Q: One aspartate on a target helix takes hydrogen bonds from both CDR1 and CDR2 of the starting nanobody. What are the two proteins?

A: The target is a symmetrical bis(5'-nucleosyl)-tetraphosphatase from Eubacteriales, and the binder is a VHH of 118 residues. Every structure and binding outcome here is computed, not measured.

Q: The target sequence is: MTRDKMITRLKGKISATRLTHSFGVEYTAACLAMVHGEDVEKARIAGLLHDCAKGLPTKTKLEKARKHGLPVSKYEEKNPDMLHAKLGAYYARYKYDVVDQVILDAITYHTTGRPNMTLMDKIIFVADYIEPNRKMLPEMEEIRKEAFTDLDACVIHILKNTLDYLNRTTAEMDYMTQKTYDFYVVHNMEL

The starting nanobody is: QVQLVESGGGLVQPGGSLRLSCVDSRSISRYWLMNWYRQAPGKERELVAALARTGVTGYADSVKGRFTISRDNAKNTVYLQMRDLKPEDTAVYYCNLKASIYDTNPPWGQGTQVTVSS

Predicted structure:
Amino acid sequence: MTRDKMITRLKGKISATRLTHSFGVEYTAACLAMVHGEDVEKARIAGLLHDCAKGLPTKTKLEKARKHGLPVSKYEEKNPDMLHAKLGAYYARYKYDVVDQVILDAITYHTTGRPNMTLMDKIIFVADYIEPNRKMLPEMEEIRKEAFTDLDACVIHILKNTLDYLNRTTAEMDYMTQKTYDFYVVHNMEL
Amino acid sequence: QVQLVESGGGLVQPGGSLRLSCVDSRSISRYWLMNWYRQAPGKERELVAALARTGVTGYADSVKGRFTISRDNAKNTVYLQMRDLKPEDTAVYYCNLKASIYDTNPPWGQGTQVTVSS
Repeated sequence: MTRDKMITRLKGKISATRLTHSFGVEYTAACLAMVHGEDVEKARIAGLLHDCAKGLPTKTKLEKARKHGLPVSKYEEKNPDMLHAKLGAYYARYKYDVVDQVILDAITYHTTGRPNMTLMDKIIFVADYIEPNRKMLPEMEEIRKEAFTDLDACVIHILKNTLDYLNRTTAEMDYMTQKTYDFYVVHNMEL
Repeated sequence: QVQLVESGGGLVQPGGSLRLSCVDSRSISRYWLMNWYRQAPGKERELVAALARTGVTGYADSVKGRFTISRDNAKNTVYLQMRDLKPEDTAVYYCNLKASIYDTNPPWGQGTQVTVSS
């Protein structure tokens, strides 16, 4: 599917603000791919489509995830908007003709990460957080510099800040985000 | 004061197996990160295995595939299963249990001696 056809379909599925964010992620991911040695066009496609299911109503996300046989965690049942990543990968495959599993996995895990992320997973995870249209979050200047100089340090920094935020604002732990963080801590331990 | 007791060490022949235990008088379910270290004579203490509360594990390259870290919350015990032991595995083994990402100085136990000799 051509980029123009993808954009035309996205315009019918997500808000103008979400589409602007999707363009930000597309080109931020492309720049990260150039620096870190990943396929630039695949990074663009993953970034462009990462939120393609975000426009669905909250209840509809849960209904569609179950209808399509996608696994739904306990956390996702209570927070169905998190399912946009899994649904996004499903629709990228079946509505946007994306067959590359590297792209589909990066979309699936762009919100939480996963243990032992691929380079594409890391690029999309980071690009979603840092793209230029984002509101300023704590330590964003440092995080944006890390994204282009030490991608793993950047991933760890984002995960720590995300978990710090979730721990202050909810009693329930996002198990996958915690599992992603634990992986990178355990594999980057220094005394 | 925290009381960590390592046990299960001993003298074993090369190729042998041992299972080390680390028992805490308190619940181990409180710990975020559960570690095994070792220190050979004249060497610095080194990390050999780690287990996060989420189940994520990590191993030093020198022990990968031979050592398995695990836990039993009901028995308040962290284990290190050691297989295919080699003379270079000879060391005092210590467990070190970290309560949170903010716990920068978790206490050490006395350790348990493992000696691999023919």

How do they meet?

A: Numbering runs sequentially along each chain, not by an antibody scheme. The aspartate is target D182, bonded by binder W32 and T54. Binder L33 and L47 lie against target M189, while CDR3 reaches target Y181 and D164.

Q: Does I101→L, in CDR3, favour or disfavour binding?

A: It is predicted to disfavour binding. Binder I101 rests on target Y181, but the leucine mutant has no reliable pose. Both side chains are equally large and nonpolar, so branching may matter.

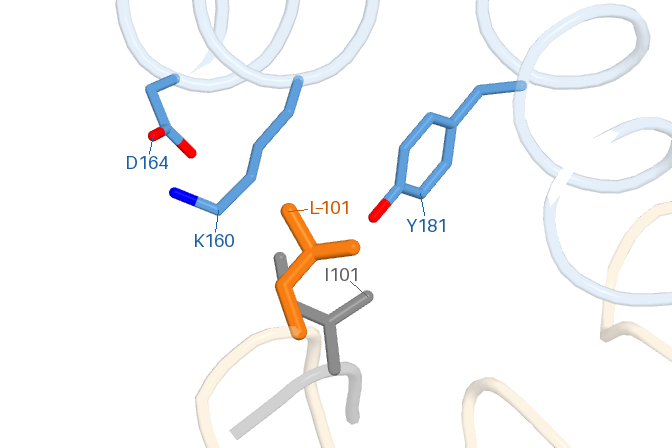
I101→L near target K160, D164 and Y181, with the old side chain gray, the new one orange and target residues blue. Each close-up shows one of several predicted models, with close polar atoms joined by dashes; only those that persist from model to model count as bonds in the text.

Q: What does N35→K, in CDR1, do to complex formation?

A: It is predicted to disfavour it strongly. Binder N35 grazes target M189, and with lysine the model finds no convincing placement. A charge may be costly beside that nonpolar side chain.

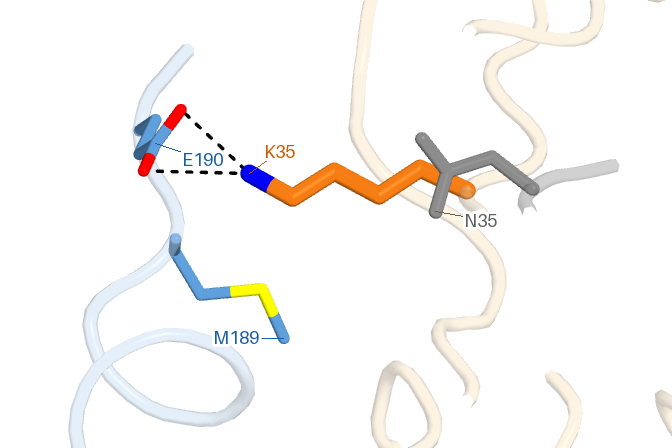
N35→K near target M189 and E190.

Q: Is complex formation favoured or disfavoured by N35→D?

A: Strongly disfavoured, in the prediction. Aspartate is nearly asparagine's shape, yet the pose again becomes uncertain. This suggests that charge of either sign is unwelcome near target M189.

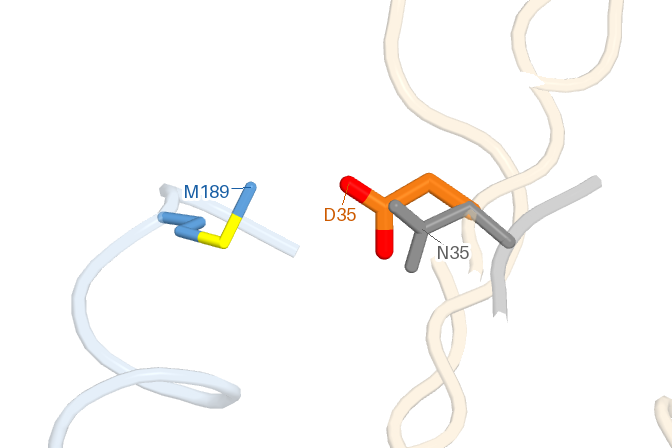
N35→D near target M189.

Q: Is N35→K + G58→A harmful or helpful?

A: Very harmful, the prediction suggests. Binder G58, in CDR2, skims target V186 and H187 in the parent sequence, but this mutant has no dependable pose. Lysine alone does similar damage, so alanine's own effect is unknown.

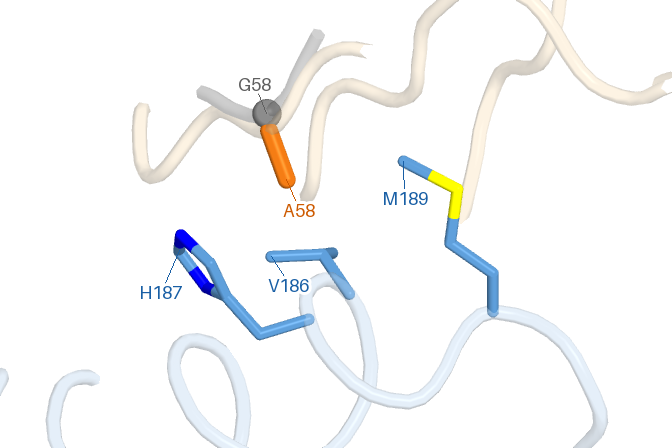
The G58→A substitution of this mutant, near target V186, H187 and M189.

Q: Is the N35→M mutant predicted to be the better binder?

A: Yes, far better, and it becomes the parent sequence. Methionine still only grazes target M189, while binder Y102 gains a hydrogen bond to target N167. An uncharged, flexible side chain plausibly suits this spot, though its slight contact does not explain so large a gain.

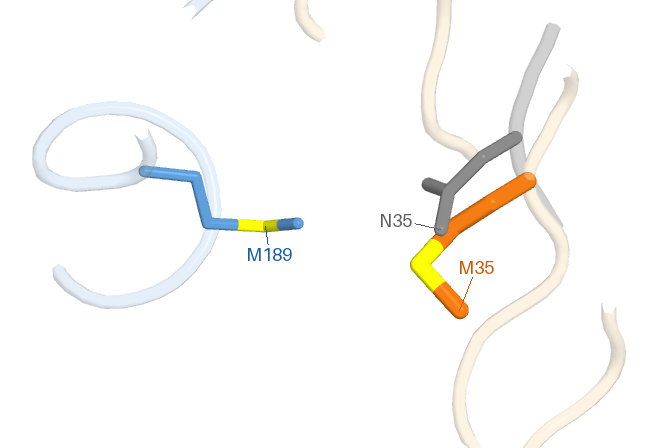
N35→M near target M189.

Q: Does G58→W favour or disfavour binding?

A: Neither, as modelled, so glycine stays. Tryptophan turns glancing contact into packing against target V186 and H187, and binder I101 gains target L163. However, framework residues L47 and A60 lose the hold they have on target L191 in the parent sequence. Gains and losses may cancel.

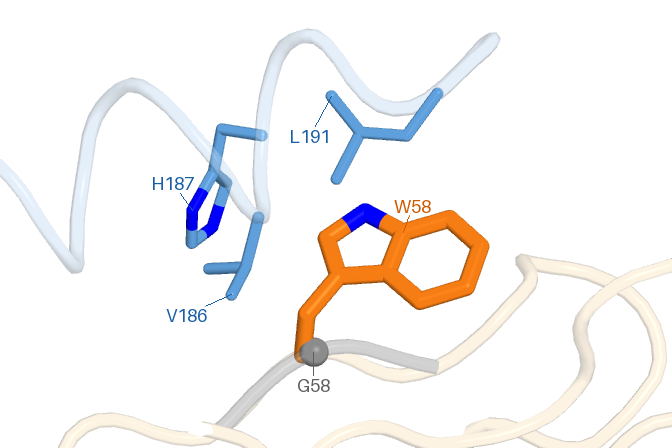
G58→W near target V186, H187 and L191.

Q: What is the outlook for the complex with Y59→W, in CDR2?

A: Formation is predicted to be disfavoured. Tyrosine brushes target L191, whereas tryptophan makes no lasting contact. Binder L47 and A60 also leave L191, and binder Y102 loses its bond to target N167. The larger ring may unsettle this edge of the interface.

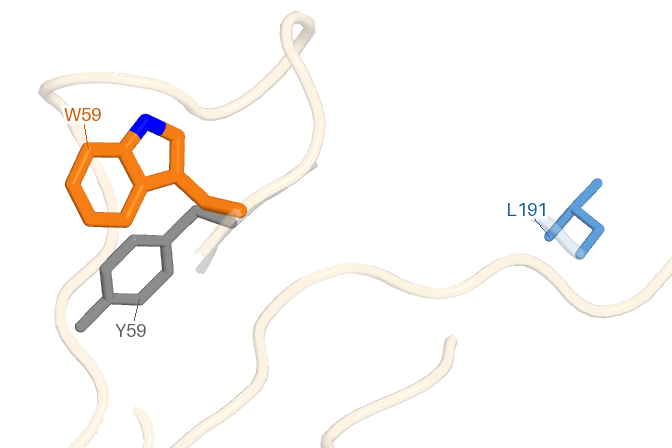
Y59→W near target L191.

Q: Is the complex favoured or disfavoured by T54→F, also in CDR2?

A: Heavily disfavoured, by prediction. Binder T54 nestles against target Y175, Q178 and K179, with a backbone hydrogen bond to Y175 and a side-chain bond to D182. Phenylalanine loses both bonds, instead making backbone bonds to K179 and D182 and lying against Q178, Y181 and D182. Binder W32 gains target L163 but loses D182 and V185. A bulky ring without a hydroxyl seems to shift the whole arrangement.

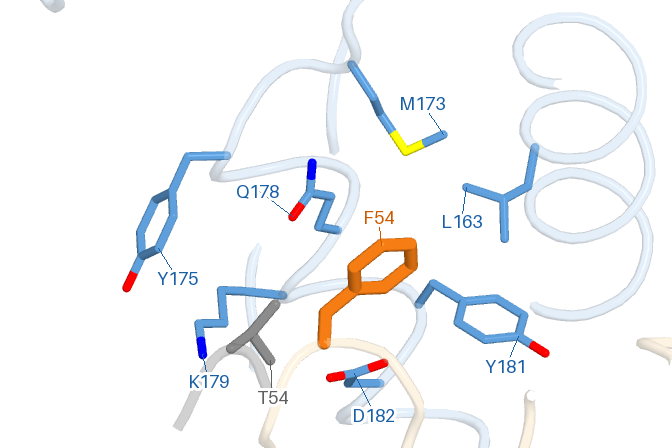
T54→F near target Y175, Q178, K179, Y181 and D182.

Q: Is V56→A harmful or helpful?

A: Very harmful, going by the model. Binder V56, in CDR2, sits among target K179, D182, F183 and V186. Alanine loses K179 and hardly reaches the rest, and binder T54 loses its backbone bond to target Y175. Valine's methyl groups probably fill space that alanine leaves empty.

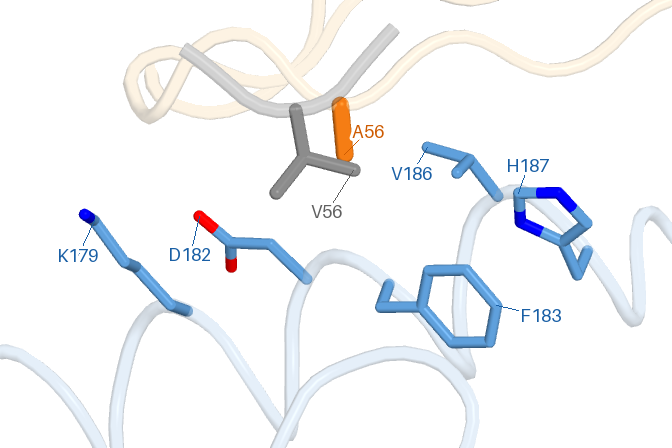
V56→A near target K179, D182, F183 and V186.

Q: Is the T54→S mutant expected to bind better?

A: No, it is predicted to be worse. Serine keeps the hydrogen bonds to target Y175 and D182 but gives up the packing on Y175, Q178 and K179. Binder Y102 also loses its bond to target N167. Taken with phenylalanine, this suggests the position needs a small side chain with both hydroxyl and methyl.

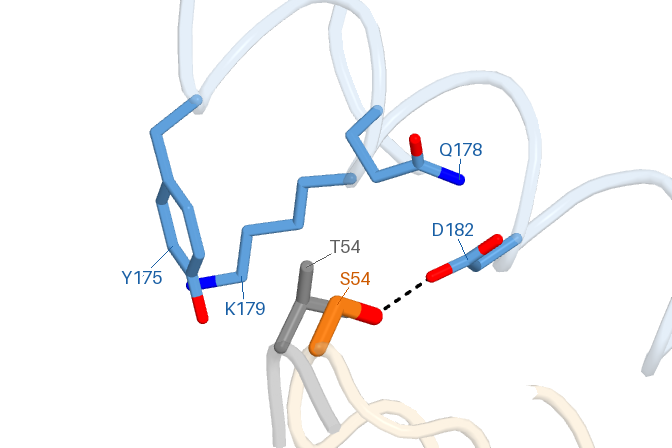
T54→S near target Y175, Q178, K179 and D182.

Q: Does R30→N, in CDR1, favour or disfavour binding?

A: It is predicted to favour binding, and this mutant becomes the parent sequence. Neither residue makes sustained contact with the target, but binder I101 now also packs against target K160 and L163. The effect seems indirect, and the contacts do not reveal its cause.

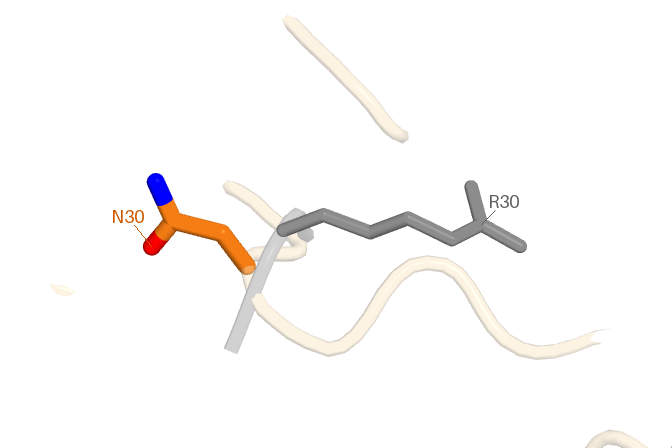
R30→N, with no target residue close enough to draw.

Q: What happens to complex formation with A52→T + R53→I, in CDR2?

A: It is predicted to be favoured, and both substitutions join the parent sequence. Binder A52 simply leans on target D182, while threonine adds a hydrogen bond to it. R53 has no stable contact, and isoleucine just brushes D182. Binder A50 loses its packing on target V186. A hydroxyl suits a carboxylate, but neither substitution appears alone, so the credit cannot be divided.

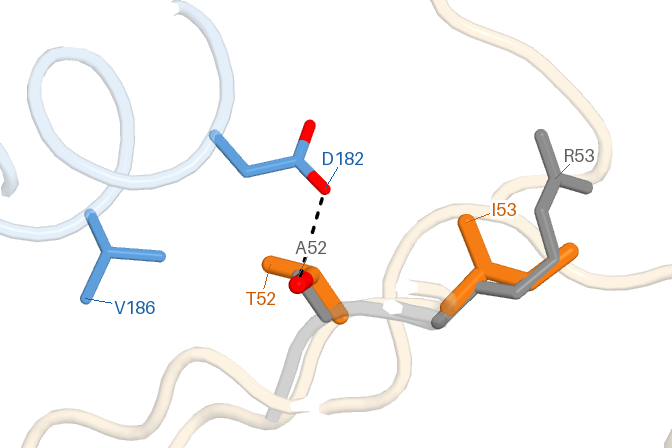
A52→T + R53→I near target D182 and V186.

Q: Is the complex favoured or disfavoured by W32→Y + I101→V?

A: Strongly disfavoured, as computed. Binder W32 covers target Y181 and V185 and bonds to D182, whereas tyrosine makes only light contact. Valine at 101 loses target K160 and L163 and scarcely meets Y181. Binder Y102's bond to target N167 goes too. Both smaller side chains may fall short, though their shares are unknown.

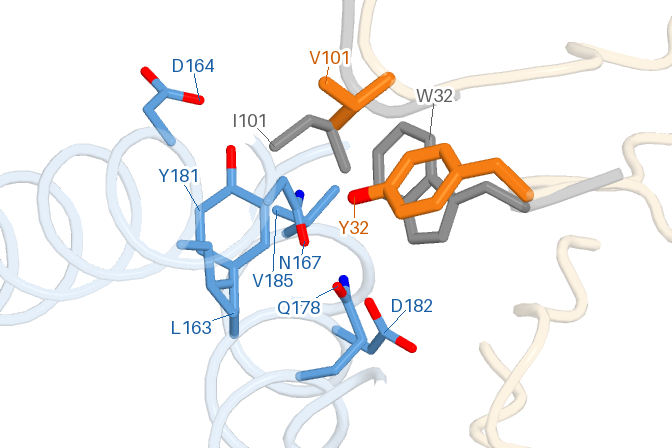
W32→Y + I101→V near target L163, Y181, D182 and V185.

Q: Is I101→T harmful or helpful?

A: Harmful, the model indicates. Threonine keeps target Y181 but loses K160 and L163, and binder Y102 again lets go of target N167. With the leucine result, this suggests that isoleucine's reach and shape both count.

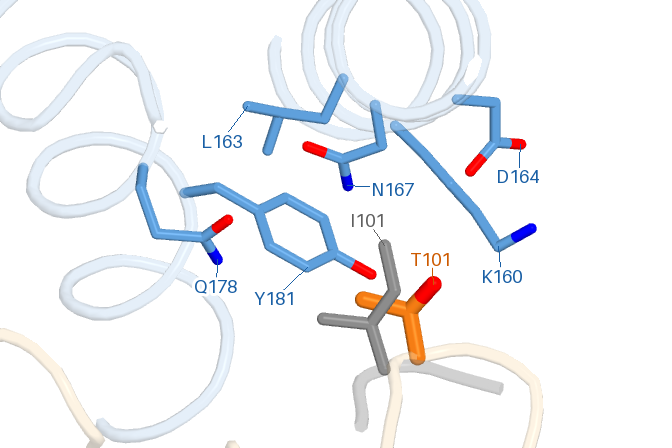
I101→T near target K160, L163 and Y181.

Q: Is the L33→V mutant predicted to be the better binder?

A: No, far worse. Binder L33, in CDR1, presses against target M189, and with valine the pose is no longer trustworthy. Valine is nonpolar too, so its shorter reach or different branching may be responsible.

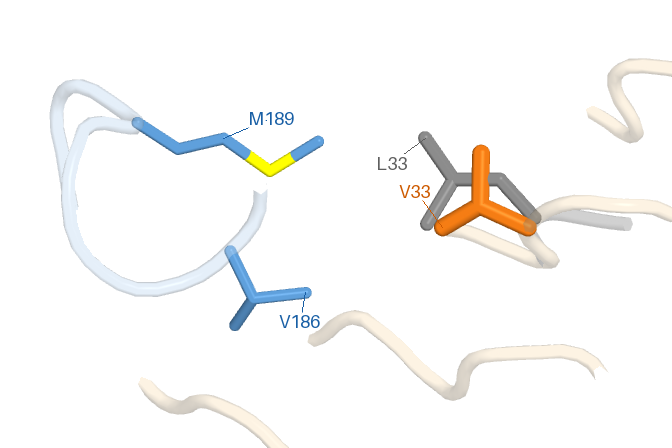
L33→V laid onto the parent sequence's pose, near target V186 and M189.

Q: Does L33→S favour or disfavour binding?

A: It is predicted to disfavour binding greatly. Again no reliable pose emerges. Small, polar serine is presumably a poor substitute for leucine against target M189.

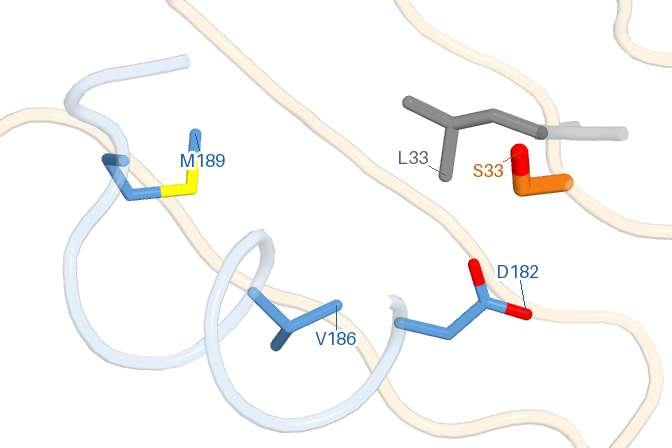
L33→S near target D182, V186 and M189.

Q: Which design comes out best overall?

A: The one carrying R30→N + N35→M + A52→T + R53→I. It is predicted to bind far better than the starting nanobody, with a confidently modelled interface.

Its sequence is: QVQLVESGGGLVQPGGSLRLSCVDSRSISNYWLMMWYRQAPGKERELVAALTITGVTGYADSVKGRFTISRDNAKNTVYLQMRDLKPEDTAVYYCNLKASIYDTNPPWGQGTQVTVSS

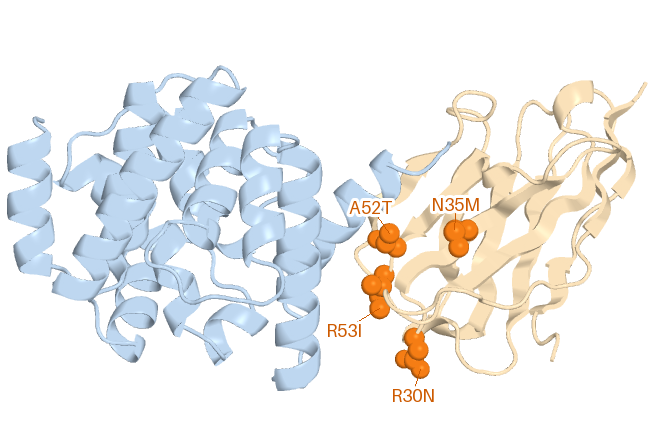
The whole final complex, target pale blue and binder pale orange, with side chains that differ from the start as orange spheres.

Q: What does this target want from a binder?

A: The predictions favour hydrogen-bonding partners around target D182, supplied by binder W32, T52 and T54, surrounded by closely fitted nonpolar side chains. Binder V56 fills the space by target F183 and V186, L33 and L47 cover M189, and L47 and A60 hold L191. In CDR3, I101 spans target K160, L163 and Y181, while Y102 bonds to D164 and N167. Methionine is preferred at binder position 35, and asparagine over arginine at 30.

The predictions argue against charge at binder position 35, smaller side chains at 33, 54, 56 or 101, leucine at 101, phenylalanine at 54 and tryptophan at 59.